The target was bacterial 6-carboxy-5,6,7,8-tetrahydropterin synthase.

Target sequence: MYALTVRTSFAAAHRLLEYDGNCERLHGHNWQVEVTVESPTLDERGIALDFRIIKASLNGLLSRFDHRYMNEVPPFDGLNPSSENLARHLYEEMGKSVPPPARVSRVTVWESDDARAEYSRPA

Starting minibinder sequence: GPSLFDAGGSDDDRDARIVVQIIMRHLRRHRGRVSPELLEVVRELRRDYADYLSDDERRELERVLRRN

The predicted pose of the binder on its target:
Amino acid sequence: MYALTVRTSFAAAHRLLEYDGNCERLHGHNWQVEVTVESPTLDERGIALDFRIIKASLNGLLSRFDHRYMNEVPPFDGLNPSSENLARHLYEEMGKSVPPPARVSRVTVWESDDARAEYSRPA
Amino acid sequence: GPSLFDAGGSDDDRDARIVVQIIMRHLRRHRGRVSPELLEVVRELRRDYADYLSDDERRELERVLRRN
């Protein structure tokens, strides 16, 4: 199994709803995002998938959130914009861009140097 | 009440400027009517982030509030 990881960043502001329905204060982060793609095979050039394709797809997806108030950007206009929900959303959307036999295996988002959330599914 | 923080170079000051920059850019790119939720963000920025706003940024927030 071959694993390829692409890392990039974006900046966004968000506000989390608390369990009692109250909102937290407005927060901003420079998010670091890692996407890992796995493939069982290489092509005739010894390449599993071009890193530039992965990074272009990821940057295209993140451009919707970059320098935005996330609570107004779908799906976060109806879903709490937590790091966990962001990681899952990016996992699902990146999965649409990765052709078989490759697949997205995990997405990791760092909301700070010390805190991350990760979403994955077993193969 | 005011959170306290120390003079110069703190992560809180850098974080506050990031929030201001993001919201100002969001407002410039925003199309259509400003929602009640976004108006609350604008009021919060003017009230709680005042020390981090430029004069131009403060005037832009005031324009948004007058329009809505």

Every structure and binding outcome described here was computed, and none was measured.

## Trial 1: Glu37 and Leu45

Binding to the target with alanine in place of Glu37 and lysine in place of Leu45 was predicted to be severely impaired. In the binder's second helix, Glu37 had hydrogen-bonded to and lain against the target's Tyr69, while Leu45 had only grazed the target's Leu26. The variant could not be placed reliably, so neither swap could be singled out. The starting design remained the parent sequence.

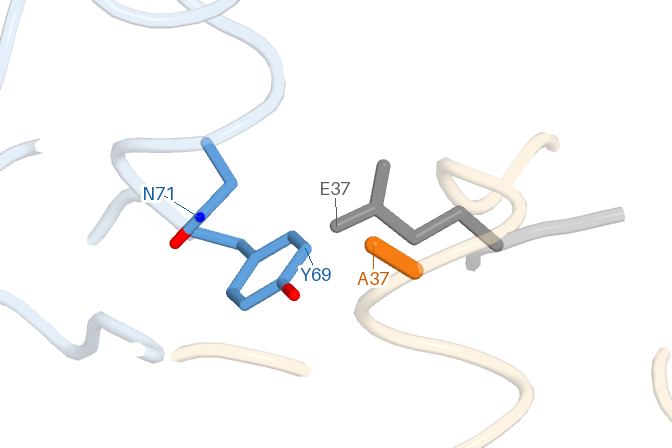
Alanine in place of Glu37, overlaid on the earlier pose near Tyr69 and Asn71, with the old side chain gray, the new one orange and target residues blue. Here and below, any dashes link polar atoms that lie close in one sampled model; some don't hold up in repeat predictions, and the text doesn't count them.

## Trial 2: Arg25 and His26

Where glutamate was put in place of Arg25 and glutamine in place of His26, both in the first helix, the binder's predicted affinity climbed sharply. Glu25 lay against the target's His67, as arginine had. Gln26 kept histidine's hydrogen bonds to the target's Glu72 and Tyr69 backbone, but touched the target's Arg68 without hydrogen-bonding to it. The binder's Arg29 gained a salt bridge with the target's Asp66. Less positive charge near Arg68 may have helped, although the swaps were not separated. Both entered the parent sequence.

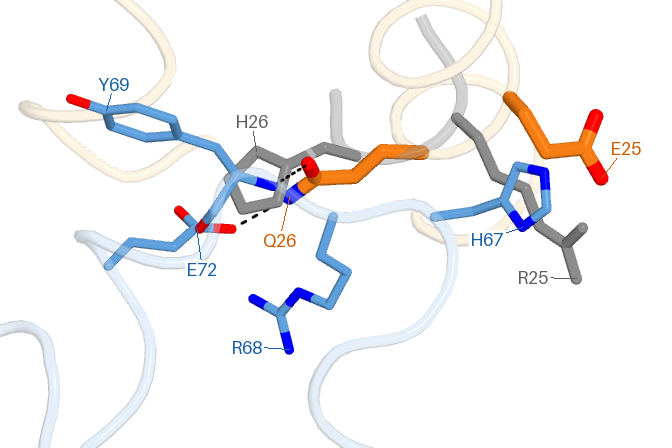
Glutamate in place of Arg25 and glutamine in place of His26, with the target's His67, Arg68, Tyr69 and Glu72.

## Trial 3: Ile18 and Leu45

The variant with arginine in place of Ile18 and histidine in place of Leu45 lost much of its predicted affinity. Ile18, in the first helix, had rested on the target's Gly28, and Leu45 had skimmed the target's Leu26. Polar side chains may have suited these positions poorly, but without a dependable model of the complex the cause stayed uncertain. Neither swap was kept.

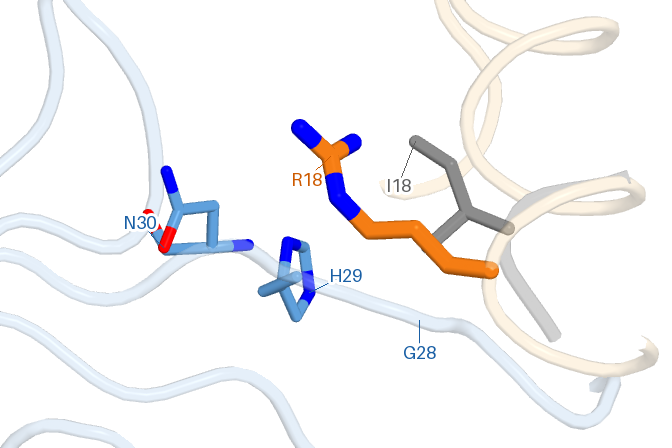
Arginine in place of Ile18, with the target's Gly28, His29 and Asn30.

## Trial 4: Val41 and Glu44

With isoleucine in place of Val41 and aspartate in place of Glu44, modelled binding was greatly weakened. Both second-helix positions lost contact with the target's Leu26, although Ile41 still met its Tyr69 and Asp44 still formed a salt bridge with its Arg15. The whole binder shifted, drawing Ile18, Ile22 and Glu25 away from the target's Gly28, Ala11 and His67, respectively. Even these conservative swaps apparently disturbed the seating of the helices, and both were discarded.

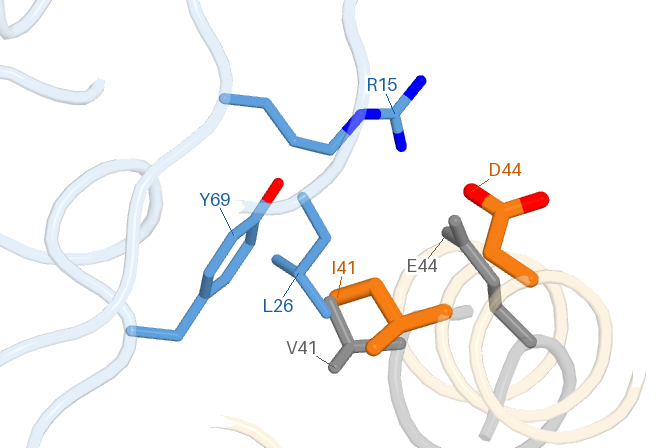
Isoleucine in place of Val41 and aspartate in place of Glu44, with the target's Arg15, Leu26 and Tyr69.

## Trial 5: Pro2

Where tyrosine stood in place of Pro2, predicted affinity was essentially preserved. Proline, in the binder's N-terminal loop, had made no persistent contact, whereas tyrosine reached the target's Glu24. A contact from a probably mobile tail seemed to be worth little, and the parent sequence was unchanged.

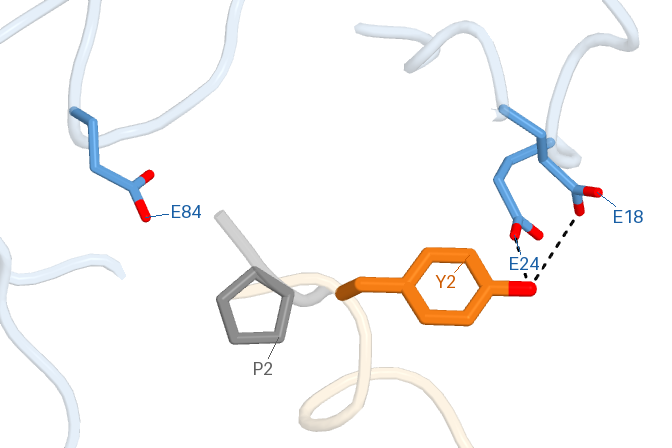
Tyrosine in place of Pro2, with the target's Glu18, Glu24 and Glu84.

## Trial 6: Ile22 and Val41

The variant carrying histidine in place of Ile22 and tyrosine in place of Val41 suffered a large loss of predicted affinity. Ile22 had nestled between the target's Ala11–Ala13 strand and its His67 and Arg68, while Val41 had touched its Leu26 and Tyr69. Rigid rings may have crowded these sites, though no reliable binding arrangement emerged to show it. The swaps were dropped.

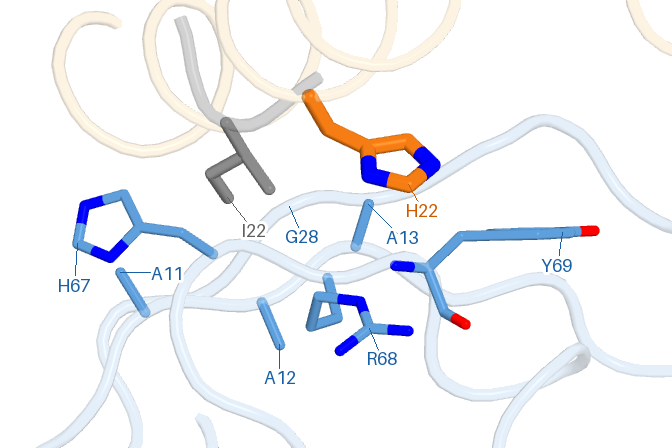
Histidine in place of Ile22, with the target's Ala11–Ala13, Gly28 and His67–Tyr69.

## Trial 7: Glu37

Binding with arginine in place of Glu37 was predicted to improve. In the parent sequence, glutamate had only brushed the target's Tyr69 and Glu72. Arginine lay along the target's Tyr69, Glu72 and Asp77 and hydrogen-bonded to the backbone of Asn71 and Asp77. Its length, hydrogen-bond donors and positive charge plausibly suited this acidic patch. The swap was carried forward.

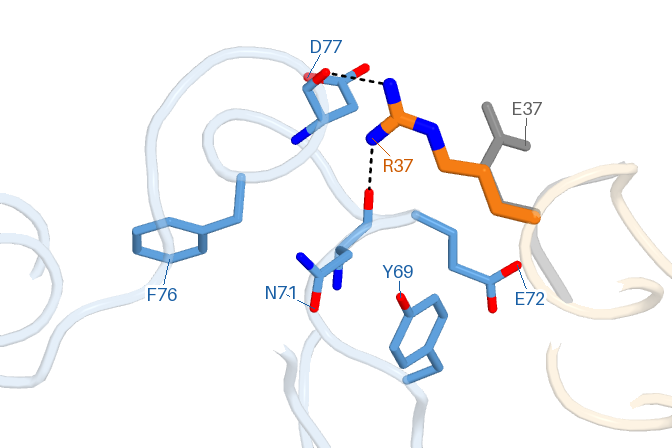
Arginine in place of Glu37, with the target's Tyr69, Asn71, Glu72, Phe76 and Asp77.

## Trial 8: Phe5 and His30

Where proline was put in place of Phe5 and aspartate in place of His30, computed affinity climbed. Position 5, in the N-terminal loop, had no lasting contact before or after. In the first helix, His30 had scarcely reached the target's Arg68, but Asp30 formed a salt bridge with it. Meanwhile the binder's Arg29 lost its salt bridge to the target's Asp66 and gained a hydrogen bond to the His67 backbone. The new charge pair was the likelier source of the gain, though it was not tested alone. Both swaps joined the parent sequence.

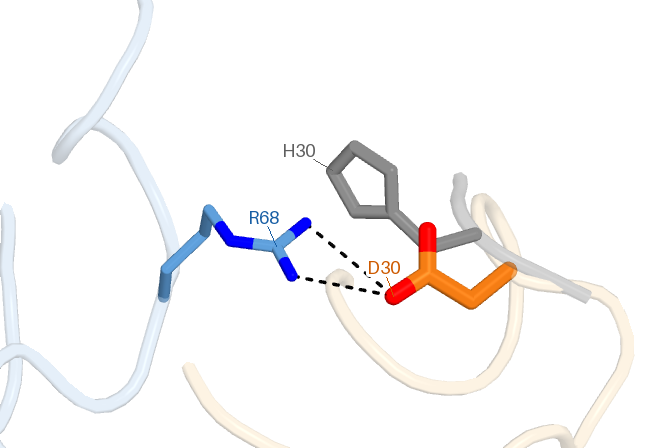
Aspartate in place of His30, with the target's Arg68.

## Trial 9: Ile23 and Arg37

The variant with phenylalanine in place of Ile23 and asparagine in place of Arg37 lost predicted affinity. Phe23, in the first helix, added the target's Ala13 and Leu26 to isoleucine's contact with Tyr69. The short Asn37, however, lost arginine's backbone hydrogen bonds and only grazed the target's Glu72, to which the binder's Gln26 also ceased to bond. These polar losses may have outweighed the extra packing, and neither swap was retained.

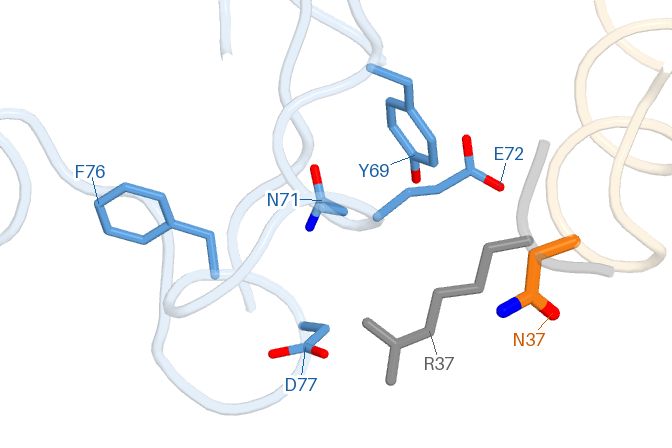
Asparagine in place of Arg37, with the target's Tyr69, Asn71, Glu72, Phe76 and Asp77.

## Trial 10: Pro2 and Arg37

With arginine in place of Pro2 and phenylalanine in place of Arg37, predicted binding was impaired. Position 2 touched the target only faintly in either form. Phe37 covered the target's Tyr69, Glu72 and Asp77, but its ring could not donate hydrogen bonds to the Asn71 and Asp77 backbone. Covering this patch thus seemed insufficient, and the parent sequence stood.

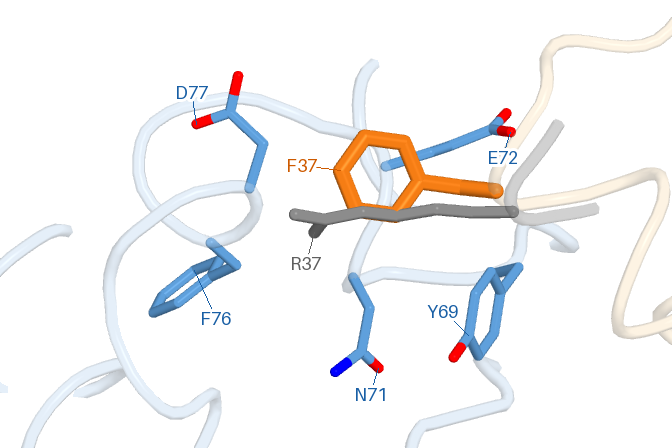
Phenylalanine in place of Arg37, with the target's Tyr69, Asn71, Glu72, Phe76 and Asp77.

## Trial 11: Ile18 and Gln26

Where phenylalanine was put in place of Ile18 and aspartate in place of Gln26, the binder's expected affinity fell. Phe18 spread beyond the target's Gly28 to Ala11, His29 and Asn30, while the binder's Ile22 lost touch with Ala11. Asp26 gained a salt bridge with the target's Arg68, but exchanged glutamine's hydrogen bond to Glu72 for a close approach of like charges. Either that repulsion or crowding by the ring could have been responsible. Both swaps were set aside.

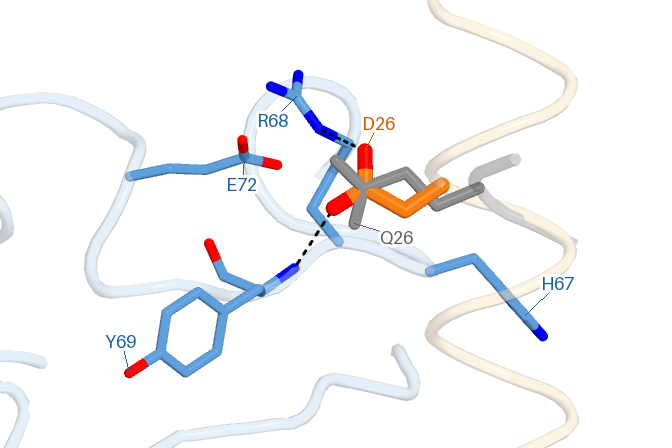
Aspartate in place of Gln26, with the target's His67, Arg68, Tyr69 and Glu72.

## Trial 12: Ser3 and Leu4

The variant with glycine in place of Ser3 and proline in place of Leu4 roughly kept its predicted affinity. Ser3 had touched the target's His27 and hydrogen-bonded to its His29, and Leu4 had made only glancing contacts. Neither replacement engaged the target steadily, suggesting that these loop contacts were dispensable. The parent sequence was left as it was.

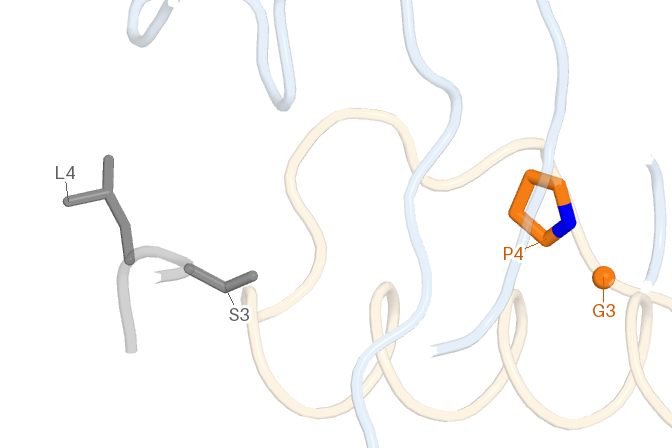
Glycine in place of Ser3 and proline in place of Leu4, with the old binder overlaid on the new pose and no target residue near enough to draw.

## Trial 13: Ile22

Binding with leucine in place of Ile22 was predicted to weaken. Leucine still met the target's Ala11–Ala13 and His67 but no longer touched its Arg68. Because the two side chains are isomers, shape was the likely cause: leucine branches one carbon farther from the backbone. Isoleucine stayed in the parent sequence.

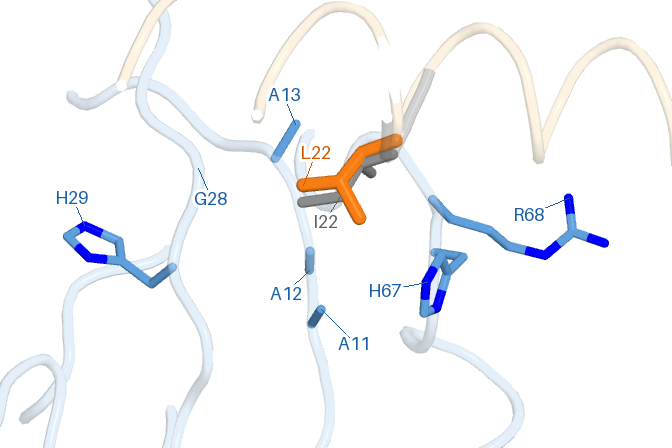
Leucine in place of Ile22, with the target's Ala11–Ala13, Gly28, His29, His67 and Arg68.

## Trial 14: Asp12 and Ile22

Where glutamate stood in place of Asp12 and leucine in place of Ile22, modelled affinity declined. Position 12, in the first helix, made no sustained contact with either side chain, and Leu22 again missed the target's Arg68. Leucine alone had already produced a predicted loss and probably accounted for this one. Neither swap was adopted.

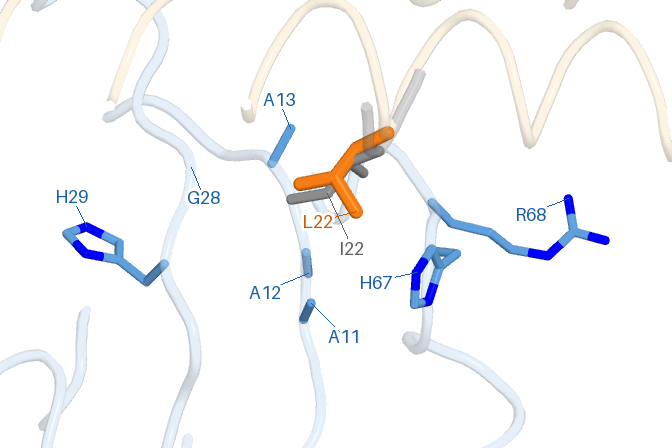
Leucine in place of Ile22 in the double variant, with the target's Ala11–Ala13, Gly28, His29, His67 and Arg68.

## Trial 15: Gly1

The variant with asparagine in place of Gly1 held about the same predicted affinity. Glycine's backbone had hydrogen-bonded to the target's Glu84, whereas asparagine found no regular partner. This terminal bond evidently counted for little, and the swap was not carried forward.

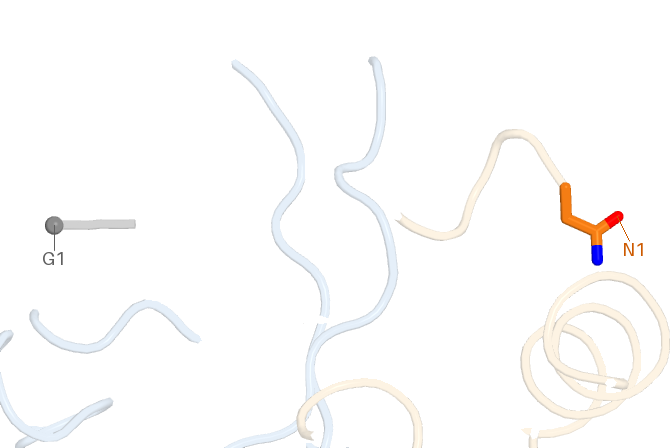
Asparagine in place of Gly1, with the old binder overlaid on the new pose and no target residue near enough to draw.

## Trial 16: Pro2

With arginine in place of Pro2, computed binding was essentially preserved. Proline had only skirted the target, while arginine formed salt bridges with its Glu18 and Glu24. Exposed charge pairs on a flexible tail may barely repay the cost of ordering it. The parent sequence was retained, and the result pointed to Phe37 as the cause of the loss in trial 10.

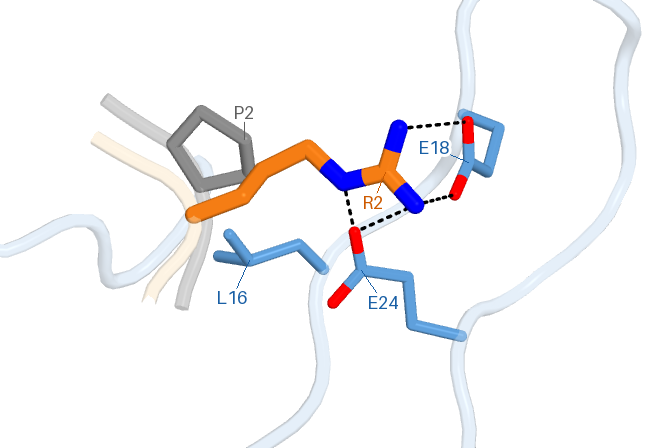
Arginine in place of Pro2, with the target's Leu16, Glu18 and Glu24.

## Trial 17: Ile22 and Asp56

Where valine was put in place of Ile22 and alanine in place of Asp56, predicted affinity rose. Valine, smaller but also branched next to the backbone, kept isoleucine's contacts with the target's Ala11–Ala13, His67 and Arg68. The binder's Asp15 and Ile18 gained contact with the target's His27 and His29, respectively, perhaps because the first helix sat more snugly. Position 56, in the third helix, had no stable contact in either form, but an indirect contribution could not be excluded. Both swaps were kept.

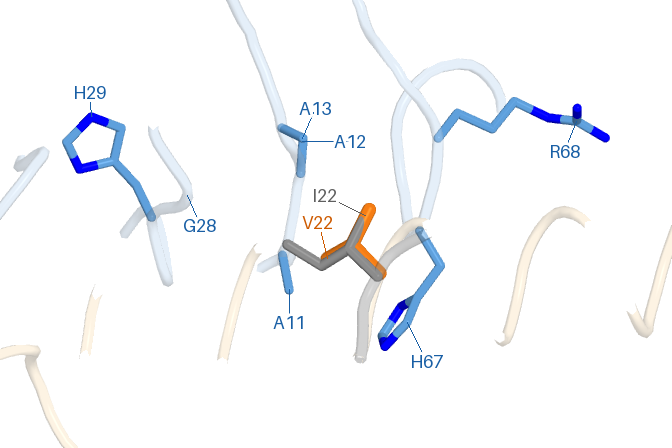
Valine in place of Ile22, with the target's Ala11–Ala13, Gly28, His29, His67 and Arg68.

## The final design and the target's preferences

The best design overall came from trial 17 and differed from the start at Pro5, Val22, Glu25, Gln26, Asp30, Arg37 and Ala56. It was predicted to bind far more strongly than the starting design, and its interface was modelled with confidence.

Final sequence: GPSLPDAGGSDDDRDARIVVQVIMEQLRRDRGRVSPRLLEVVRELRRDYADYLSDAERRELERVLRRN

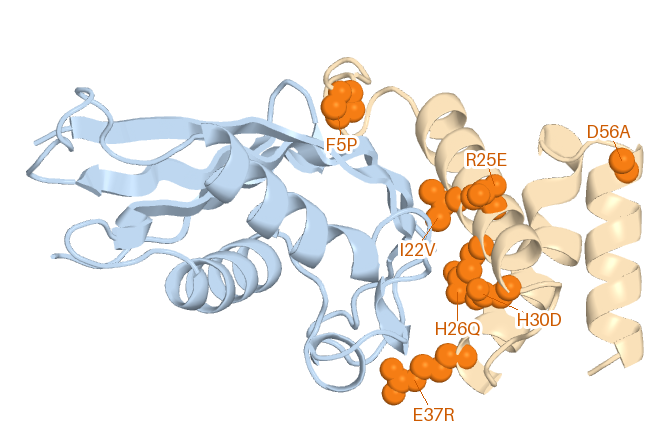
The final complex, with the target pale blue, the binder pale orange and side chains that differ from the start shown as orange spheres.

The predictions favored a compact nonpolar center. Binder position 22 did best with valine or isoleucine, whose branching seemed to suit the space between the target's Ala11–Ala13 strand and His67–Arg68 loop. Around it, the binder's Ile18, Val19, Ile23 and Val41 covered the target's Leu26–His29 and Tyr69. Every variant that enlarged position 18, 23 or 41, or put a polar residue at 45, lost predicted affinity, although each carried a second swap.

Around this center, the predictions favored polar side chains matched to their surroundings. The clearest case was arginine at binder position 37, donating hydrogen bonds to the target's Asn71 and Asp77 backbone. Paired swaps supported glutamate at 25 against the target's His67, neutral glutamine at 26 between its Arg68 and Glu72, and aspartate at 30 opposite Arg68. The binder's Glu44 paired with the target's Arg15 while also reaching Leu26, and in the final model the binder's Asp12 and Asp15 paired with the target's Arg25.

The predictions disfavored leucine at binder position 22, short or nonpolar side chains at 37 and, less certainly, an acid at 26 beside the target's Glu72. Contacts gained or lost by the binder's first four residues made little difference to predicted affinity.